Biochemist: Let's start with the two partners. The target is a bacterial protein, annotated as a beta-lactamase hydrolase-like protein phosphatase-like domain-containing protein, and the sequence may be one domain of it.
Target sequence: MMSDAFSAIHNYRAVDDRLGTSGQPTEAQLADVARAGFMTVINLALHDDPRYSLADEAGTVRSLGLDYVHIPVQFVAPKQSELLAFFDAMDARTEEKVWMHCAANYRVTVFLGLYRMVRQGWPRERAFELMDGLWKPNDVWAAFIEEALAKKPSP
The binder is an antibody Fv, a heavy and a light variable domain.
Starting binder: VH: QVQLVQSGAEVKKPGASVKLSCKASGYSSVPNVIHWVRQAPGQSLEWLGWITIDLGILQYSQKFQDRVTITRDTSARTSYMELSSLRSGDTAVYFCARLGGSDPDGYFDYWGKGTLVTVSS VL: DIQMTQSPDSLAVSLGERATINCKSSQSVLRKSSKIYLLAWYQQKPGQPPKVLIYWASTRASGVPDRFSASGSGTDFTLTISSLQAADVAVYYCHQDLNGRSTFGQGTKVEIK

The predicted pose of the binder on its target:
Amino acid sequence: MMSDAFSAIHNYRAVDDRLGTSGQPTEAQLADVARAGFMTVINLALHDDPRYSLADEAGTVRSLGLDYVHIPVQFVAPKQSELLAFFDAMDARTEEKVWMHCAANYRVTVFLGLYRMVRQGWPRERAFELMDGLWKPNDVWAAFIEEALAKKPSP
Amino acid sequence: QVQLVQSGAEVKKPGASVKLSCKASGYSSVPNVIHWVRQAPGQSLEWLGWITIDLGILQYSQKFQDRVTITRDTSARTSYMELSSLRSGDTAVYFCARLGGSDPDGYFDYWGKGTLVTVSS
Amino acid sequence: DIQMTQSPDSLAVSLGERATINCKSSQSVLRKSSKIYLLAWYQQKPGQPPKVLIYWASTRASGVPDRFSASGSGTDFTLTISSLQAADVAVYYCHQDLNGRSTFGQGTKVEIK
Repeated sequence: MMSDAFSAIHNYRAVDDRLGTSGQPTEAQLADVARAGFMTVINLALHDDPRYSLADEAGTVRSLGLDYVHIPVQFVAPKQSELLAFFDAMDARTEEKVWMHCAANYRVTVFLGLYRMVRQGWPRERAFELMDGLWKPNDVWAAFIEEALAKKPSP
Repeated sequence: QVQLVQSGAEVKKPGASVKLSCKASGYSSVPNVIHWVRQAPGQSLEWLGWITIDLGILQYSQKFQDRVTITRDTSARTSYMELSSLRSGDTAVYFCARLGGSDPDGYFDYWGKGTLVTVSS
Repeated sequence: DIQMTQSPDSLAVSLGERATINCKSSQSVLRKSSKIYLLAWYQQKPGQPPKVLIYWASTRASGVPDRFSASGSGTDFTLTISSLQAADVAVYYCHQDLNGRSTFGQGTKVEIK
């Protein structure tokens, strides 16, 4: 069940009963995520600047009893290898509650949208719907999306 | 577009305090991290500190940490900067500026117009 | 904190000629995780707030004319105005923002000769 506590998390976007997405939560908000039964936090932001990251998010998340997956994605230079690492992390956790965040929920909406298309067969229009009213990909991210979708068929 | 709206000019006596405001109006697609920067007449820019509007995390300049207090009101999207124990050397234009980008980008993309604080006896 | 030193303090250049401003940091301003120098250049005209021209040592901000360019690495950085125009009369500041502890150079006043 979605909690009103999540509505205060920066750029929060509900997905379903299993998945939550947002920008950077506070430590108190991570505790709320844990209390709601989430088992993993995936962070796609860099965390070497105190203005955009907690001092020790890994320690905070682990002390709450959750797994912490950090895939640092530079906003201006996302890599396909980082996307594949995200796919692997999601594929390992299909039956548990997963919270995904970055600084502003921009990287997450692209990565999750691509996961929906590439791994789950979603139509493009639905796959990226979390971006609506949040942001539009710039040229770098638009090219990144097209590169991911142009991959060769699997053997 | 983001606009930073600052409070009006202040005239203060030595030993007093001043509290300035900076409201981030308009839609922002990145977190509002507000830096406070001052400029005395004919002098360079001097950083005072920063605060995250949504998170309340902050850092002060070492030079000013004993006299500066930076706060925020998240619902009003406003940062406040208070400087205490004013002296004539605190006469300056006080700017607020927003940190650009998502990682962050390491520069200030929007600046307020500045607030003149004059400290005179 | 990281000290930023500009040279020269003032510069007089004929219209259409090249203006060069140097900035030296007391230590590296490299964000190691991204390999990006968090070094910016601002233009400030009288009575106005600063306006960003360059960030990441060499990236021109949106709307900034081509005559502005910048380069540098390590601790040594340069801003160049390839053909000075009357609108370029201003004070120019270098700025570093590594880990949020911003510092600025003392400024360089550019005038028409």
Where does it sit?

Structural biologist: Mostly on loops. The site gathers the target's His10 and Asn11, Gln24 to Thr26, the stretch from Leu46 to Leu54, Val73 to Val76, Ala103 and Ala104, and Gly133 and Leu134, plus Tyr106 and Arg107 at a helix. It is a mixed surface: acidic Asp48 and Asp49, basic Arg51 and Arg107, and the aromatic rings of Tyr52, Phe75 and Tyr106. All poses and binding outcomes here come from a structure prediction model; no assay has measured any of them. I mark binder residues H: or L: and number each chain straight through, so these are not Kabat numbers.

Biochemist: First round: L:N99D, in CDR-L3. L:Asn99 makes only marginal contact with the target's Asp48, Asp49 and Arg51. Is the mutation favourable or unfavourable for binding?

Structural biologist: Neither; it is predicted to be neutral, so the best design so far remains the starting one. L:Asp99 keeps only a faint contact with Arg51, while H:Ser28 gains a hydrogen bond to the backbone of Gly133. The new negative charge sits near Arg51 but also near two aspartates, so attraction and repulsion may roughly cancel.

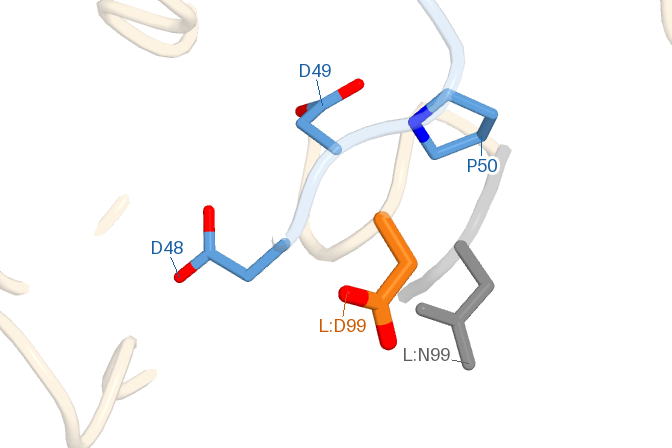
L:N99D beside the target's Asp48, Asp49 and Pro50, with the old side chain in gray, the new one in orange and the target's residues in blue. The close-ups each come from a single predicted structure, whose polar contacts are dashed; the text follows the consensus of the predictions, so the two can differ.

Biochemist: Next, H:D103T in CDR-H3. H:Asp103 lies against Leu46 and Phe75, its side chain hydrogen-bonds to the backbone of Phe75, and it forms a salt bridge with Arg107. Verdict?

Structural biologist: Detrimental, and by a large margin in the prediction. The mutation is dropped. The model doesn't place H:Thr103 with any confidence, so I can't list new contacts for it. What is certain is that threonine is neutral and cannot form a salt bridge with Arg107, and losing that charge pairing is the likely reason.

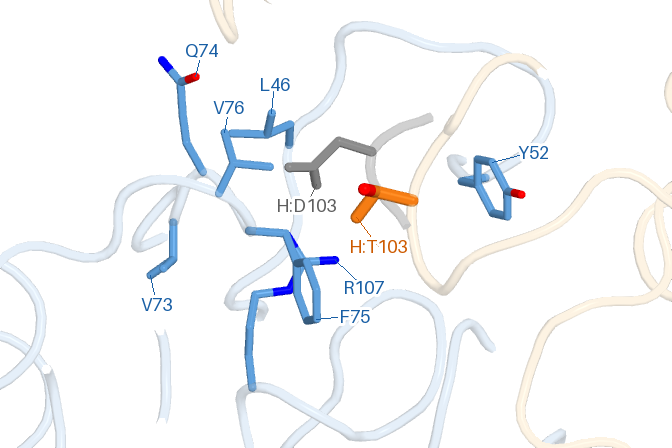
H:D103T near the target's Leu46, Tyr52, Phe75 and Arg107.

Biochemist: On to CDR-H1 and H:Y27V. The side chain of H:Tyr27 hydrogen-bonds to the backbone of Leu134. If the binder carried valine there, would its binding get stronger?

Structural biologist: No, binding is predicted to stay about the same, and the starting design still leads. H:Val27 has no lasting contact with the target. Valine cannot make a side-chain hydrogen bond, so that interaction is gone, and the flat outcome suggests it contributes little.

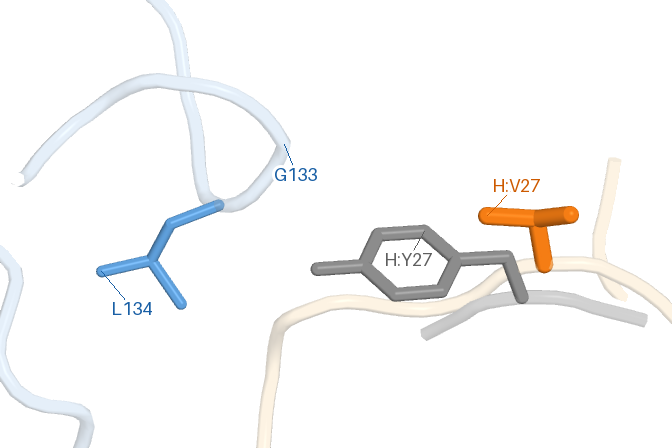
H:Y27V near the target's Gly133 and Leu134.

Biochemist: Now the light chain: L:I36K, in CDR-L1. L:Ile36 just grazes Val76. Does this variant bind the target less well than the best design so far?

Structural biologist: Yes, much less well by prediction, so L:Ile36 stays. The model is unsure where L:Lys36 goes, which leaves no reliable new contacts. The likely problem is polarity: lysine brings a positive charge to a spot where a greasy side chain had faced a greasy valine.

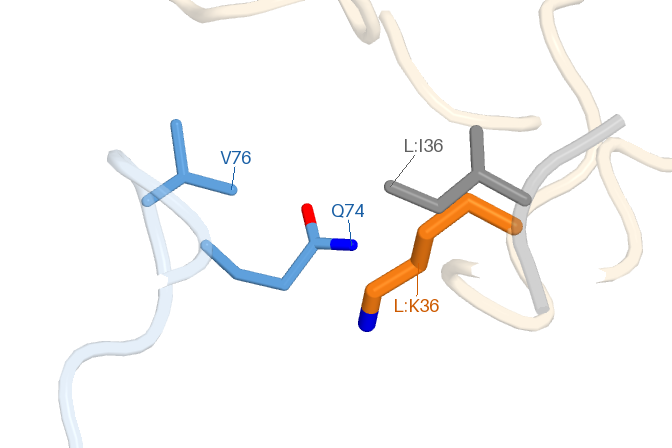
L:I36K near the target's Gln74 and Val76.

Biochemist: In CDR-H2, H:T52Q. H:Thr52 rests against Arg51. Does the longer side chain represent an improvement?

Structural biologist: No; predicted binding is neither better nor worse, and the mutation isn't kept. H:Gln52 has only a slight contact with the same arginine. Both residues are polar and uncharged, so the swap changes little in kind, and the extra length appears to earn nothing.

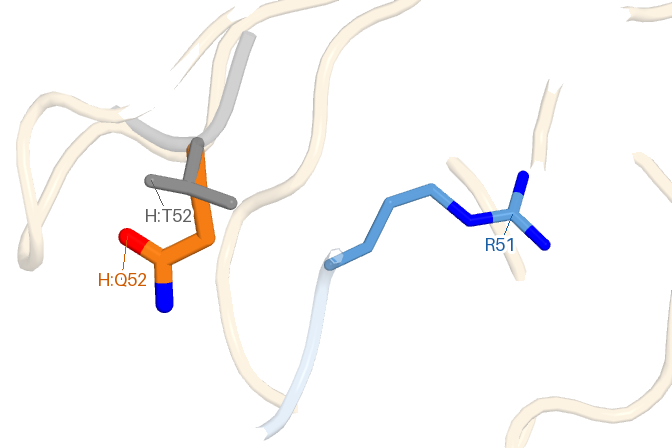
H:T52Q beside the target's Arg51.

Biochemist: Same loop, H:I57N. H:Ile57 has just a light touch on Pro50. Is asparagine an upgrade?

Structural biologist: Yes, a plain upgrade in the prediction, and H:I57N is carried forward as part of the best design so far. The side chain of H:Asn57 hydrogen-bonds to the backbone of Pro50. The likely reason is that a polar side chain can use that backbone, whereas isoleucine's hydrocarbon side chain cannot.

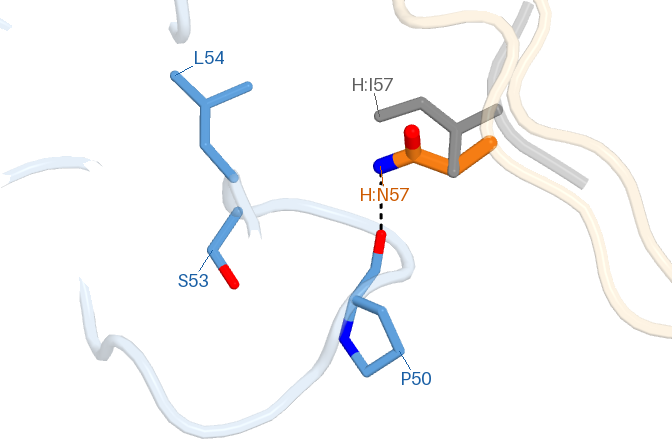
H:I57N near the target's Pro50, Ser53 and Leu54.

Biochemist: With H:Asn57 in place, consider H:L55V, also in CDR-H2. H:Leu55 nestles against Gln24 and Thr26. Favourable or unfavourable?

Structural biologist: Unfavourable: predicted binding is plainly weaker, and leucine stays. H:Val55 keeps only a weak contact with Thr26 and loses Gln24. H:Asp103 picks up a contact with Arg107, but that doesn't rescue the design. Valine is smaller than leucine, so it probably fills this spot less well.

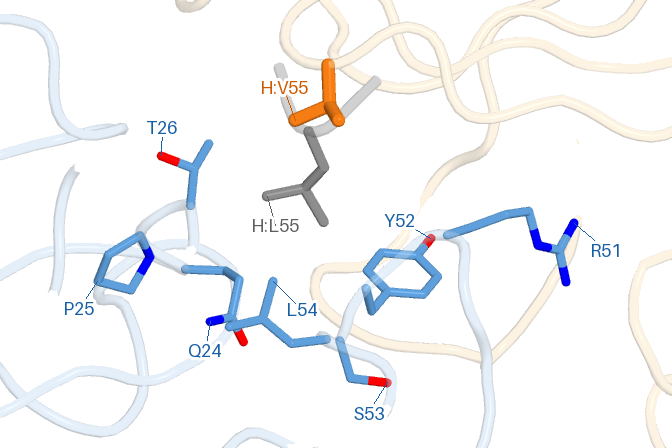
H:L55V near the target's Gln24, Pro25, Thr26 and Ser53.

Biochemist: Back to the light-chain position beside Val76, this time with an aromatic: L:I36Y. L:Ile36 still only grazes that valine. Verdict?

Structural biologist: Detrimental, again by a large predicted margin, so isoleucine remains. Yet the contacts look better on paper: L:Tyr36 lies against Val76, and H:Ser102 gains a contact with Tyr106. These contacts don't explain the drop. Tyrosine is bulkier and more polar than isoleucine, and either property could be the trouble, but that is a guess.

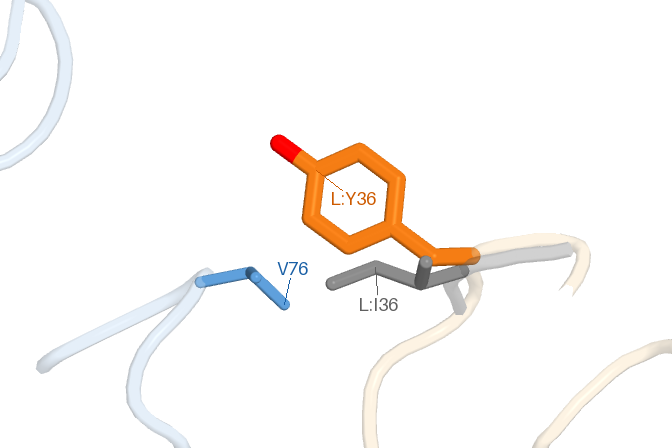
L:I36Y near the target's Val76, with the old binder laid onto the new pose.

Biochemist: Then CDR-H3 and H:S102V. H:Ser102 touches Phe75, and its backbone hydrogen-bonds to Arg107. Would binding get stronger with valine?

Structural biologist: Yes, much stronger by prediction. H:S102V joins H:I57N in the best design so far. H:Val102 reaches Phe75, Ala104 and Tyr106, and still makes the backbone hydrogen bond to Arg107. In CDR-H1, H:Tyr27 hydrogen-bonds to the backbone of Gly133, and H:Ser29 contacts Tyr106 and makes a backbone hydrogen bond to His10. A larger, nonpolar side chain probably suits this mostly nonpolar patch better than a small polar one.

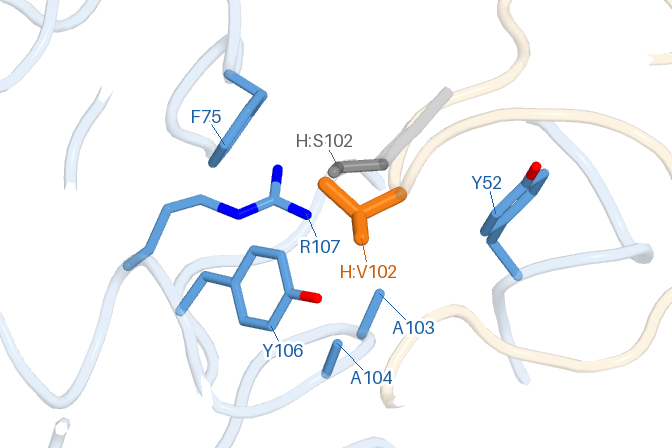
H:S102V near the target's Phe75, Ala104, Tyr106 and Arg107.

Biochemist: Now H:P31I in CDR-H1. In the current design, H:Pro31 sits against His10, Tyr52 and Ala104. Does the isoleucine variant bind less well than the best design so far?

Structural biologist: Yes, plainly less well in the prediction, so proline is kept. H:Ile31 touches His10 and Ala103 but no longer Tyr52 or Ala104. Nearby, H:Leu99 loses its contact with Tyr52, H:Gly101 loses its backbone hydrogen bond to Tyr52, and H:Leu55 lets go of Thr26. There are gains too: H:Val30 meets Tyr106, H:Asp54 meets His10, and H:Thr52 hydrogen-bonds to the backbone of Arg51. The weakened hold on Tyr52 is the likeliest cost.

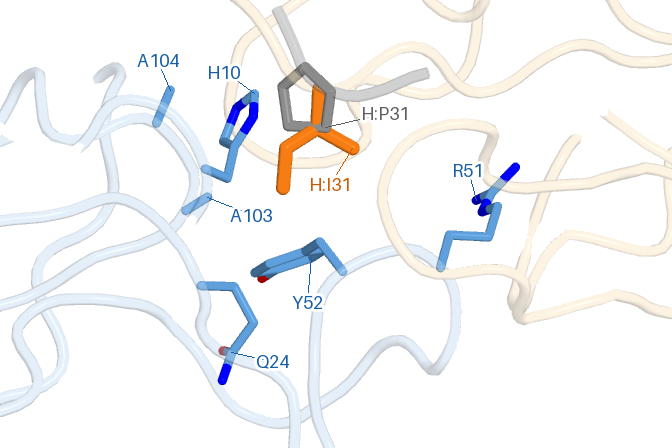
H:P31I near the target's His10, Tyr52, Ala103 and Ala104.

Biochemist: Back in CDR-H3, H:L99F. H:Leu99 rests on Arg51 and Tyr52. Does phenylalanine represent an improvement in binding?

Structural biologist: Yes, a plain improvement by prediction. The best design so far now carries H:I57N, H:S102V and H:L99F. H:Phe99 touches the same two residues. On the light chain, L:Arg31 gains a hydrogen bond to Gln74, and L:Ser33 trades its bond to Asp48 for one to Gln74. An aromatic ring can interact favourably with both an arginine and a tyrosine, which may be why it does better with unchanged partners.

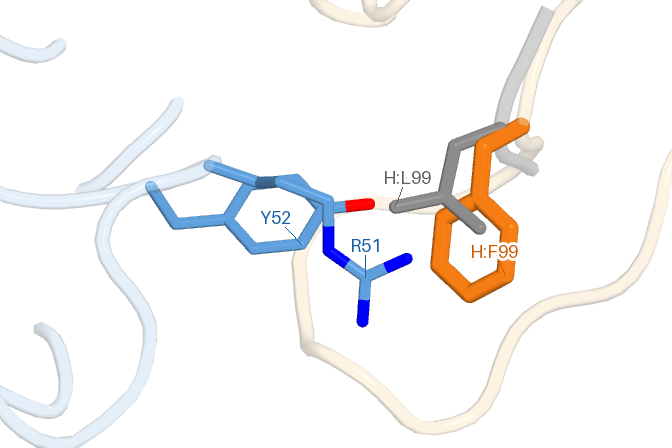
H:L99F beside the target's Arg51 and Tyr52.

Biochemist: Let's revisit H:Asp103, now with H:D103Y. The aspartate contacts Leu46 and Phe75, pairs with Arg107 in a salt bridge, and hydrogen-bonds through its side chain to the backbone of Phe75 and through its own backbone to Tyr52. Is tyrosine an upgrade?

Structural biologist: No, a plain downgrade in the prediction, and aspartate stays. H:Tyr103 makes plenty of contact, with Tyr52, Phe75, Ala103 and Arg107, and hydrogen-bonds to Arg107. H:Tyr27, H:Leu55 and H:Pro104 also gain contacts or bonds. But H:Val33 loses Arg51 and Tyr52, and H:Phe99 loses Tyr52. As with threonine, the negative charge facing Arg107 is gone, and a neutral hydrogen bond probably doesn't make up for it.

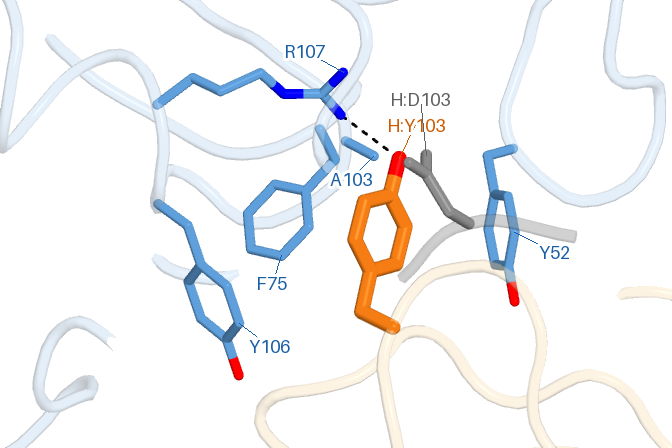
H:D103Y near the target's Tyr52, Phe75, Ala103 and Arg107, with the old binder laid onto the new pose.

Biochemist: One residue back, H:V102M. H:Val102 contacts Phe75 and Tyr106, with its backbone hydrogen-bonded to Arg107. Favourable or unfavourable?

Structural biologist: Unfavourable; predicted binding is plainly weaker and valine remains. H:Met102 keeps Phe75 but loses Tyr106 and the backbone bond to Arg107. Its neighbour H:Asp103 shifts as well: it gains contacts with Tyr52, Ala103 and Arg107, but loses its contact with Phe75, the bond to that residue's backbone, and its own backbone bond to Tyr52. Methionine is also nonpolar, so its greater length is the likelier fault.

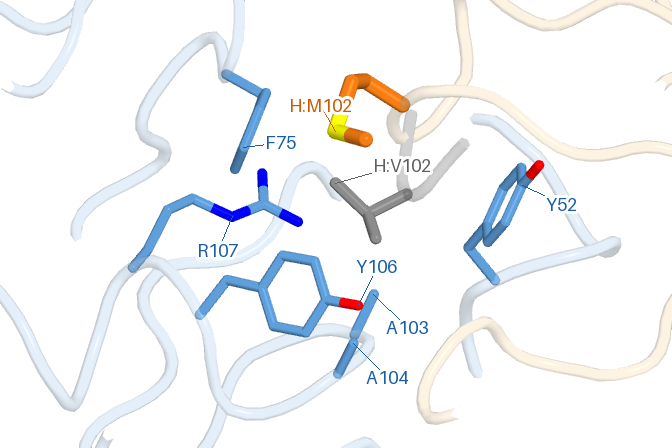
H:V102M near the target's Phe75, Ala104, Tyr106 and Arg107.

Biochemist: In CDR-L3, L:G100S. L:Gly100 comes only marginally close to Asp49 and Arg51. Verdict?

Structural biologist: Neutral, by prediction, so glycine stays. L:Ser100 does settle against Arg51, but the added contact brings no predicted gain. A small, uncharged side chain probably has little to offer an arginine.

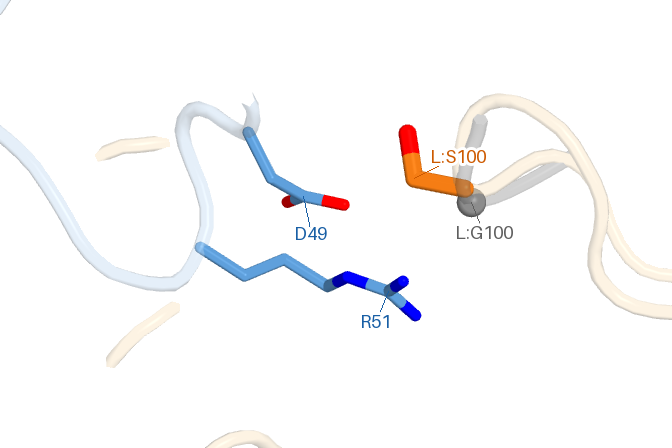
L:G100S near the target's Asp49 and Arg51.

Biochemist: And H:L55I, in CDR-H2. H:Leu55 now touches Gln24, Thr26 and Ser53. Would isoleucine make binding stronger?

Structural biologist: No, binding is predicted to stay about the same, so leucine is retained. H:Ile55 keeps Gln24 but loses Thr26 and Ser53. H:Asp54 gains a contact with His10, while H:Pro31 loses Tyr52. Isoleucine matches leucine in size and greasiness, which may be why this swap is tolerated.

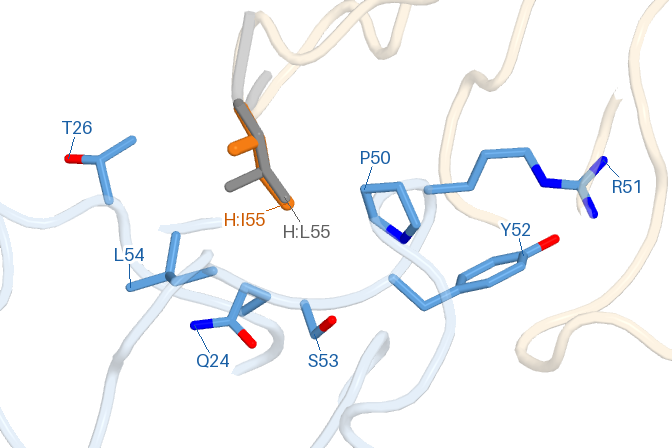
H:L55I near the target's Gln24, Thr26, Tyr52 and Ser53.

Biochemist: So which design comes out on top?

Structural biologist: The one carrying H:I57N, H:S102V and H:L99F. It is predicted to bind far better than the starting design, and the model is confident of its interface.
Final binder: VH: QVQLVQSGAEVKKPGASVKLSCKASGYSSVPNVIHWVRQAPGQSLEWLGWITIDLGNLQYSQKFQDRVTITRDTSARTSYMELSSLRSGDTAVYFCARFGGVDPDGYFDYWGKGTLVTVSS VL: DIQMTQSPDSLAVSLGERATINCKSSQSVLRKSSKIYLLAWYQQKPGQPPKVLIYWASTRASGVPDRFSASGSGTDFTLTISSLQAADVAVYYCHQDLNGRSTFGQGTKVEIK

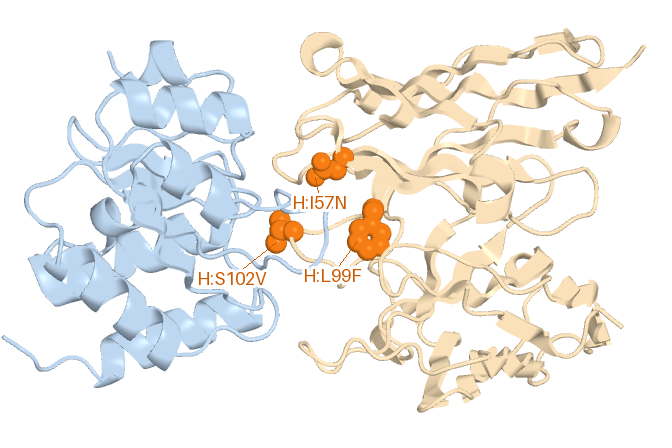
The whole final complex, with the target in pale blue, the binder in pale orange and the side chains that differ from the start as orange spheres.

Biochemist: What, then, does this target want from a binder?

Structural biologist: The predictions favor a heavy chain that does most of the work, with CDR-H3 at its centre. At H:103 they favor a negative charge facing Arg107: both neutral replacements lose, including a tyrosine with many contacts. At H:102 they favor a compact, nonpolar side chain against Phe75 and Tyr106; serine and methionine both rank below valine. At H:99 an aromatic ring over Arg51 and Tyr52 is preferred to leucine.

In CDR-H2, H:57 wants a polar side chain that can bond to the backbone around Pro50; asparagine is the only one tried. H:55 wants a nonpolar side chain of leucine's or isoleucine's size, since valine falls short. In CDR-H1, proline at H:31 is worth keeping for its place beside Tyr52, though isoleucine is the only alternative tested.

On the light chain, keep isoleucine at L:36 beside Val76. Lysine and tyrosine both cost a great deal there, the second for reasons the contacts don't show. H:27, H:52, L:99 and L:100 look tolerant of the single change tried at each, so they are poor places to expect large gains from similar swaps.

Above all, avoid giving up the charge opposite Arg107, and don't judge a mutation by how many contacts it adds. Several variants here gain contacts and are still predicted to bind no better, or worse.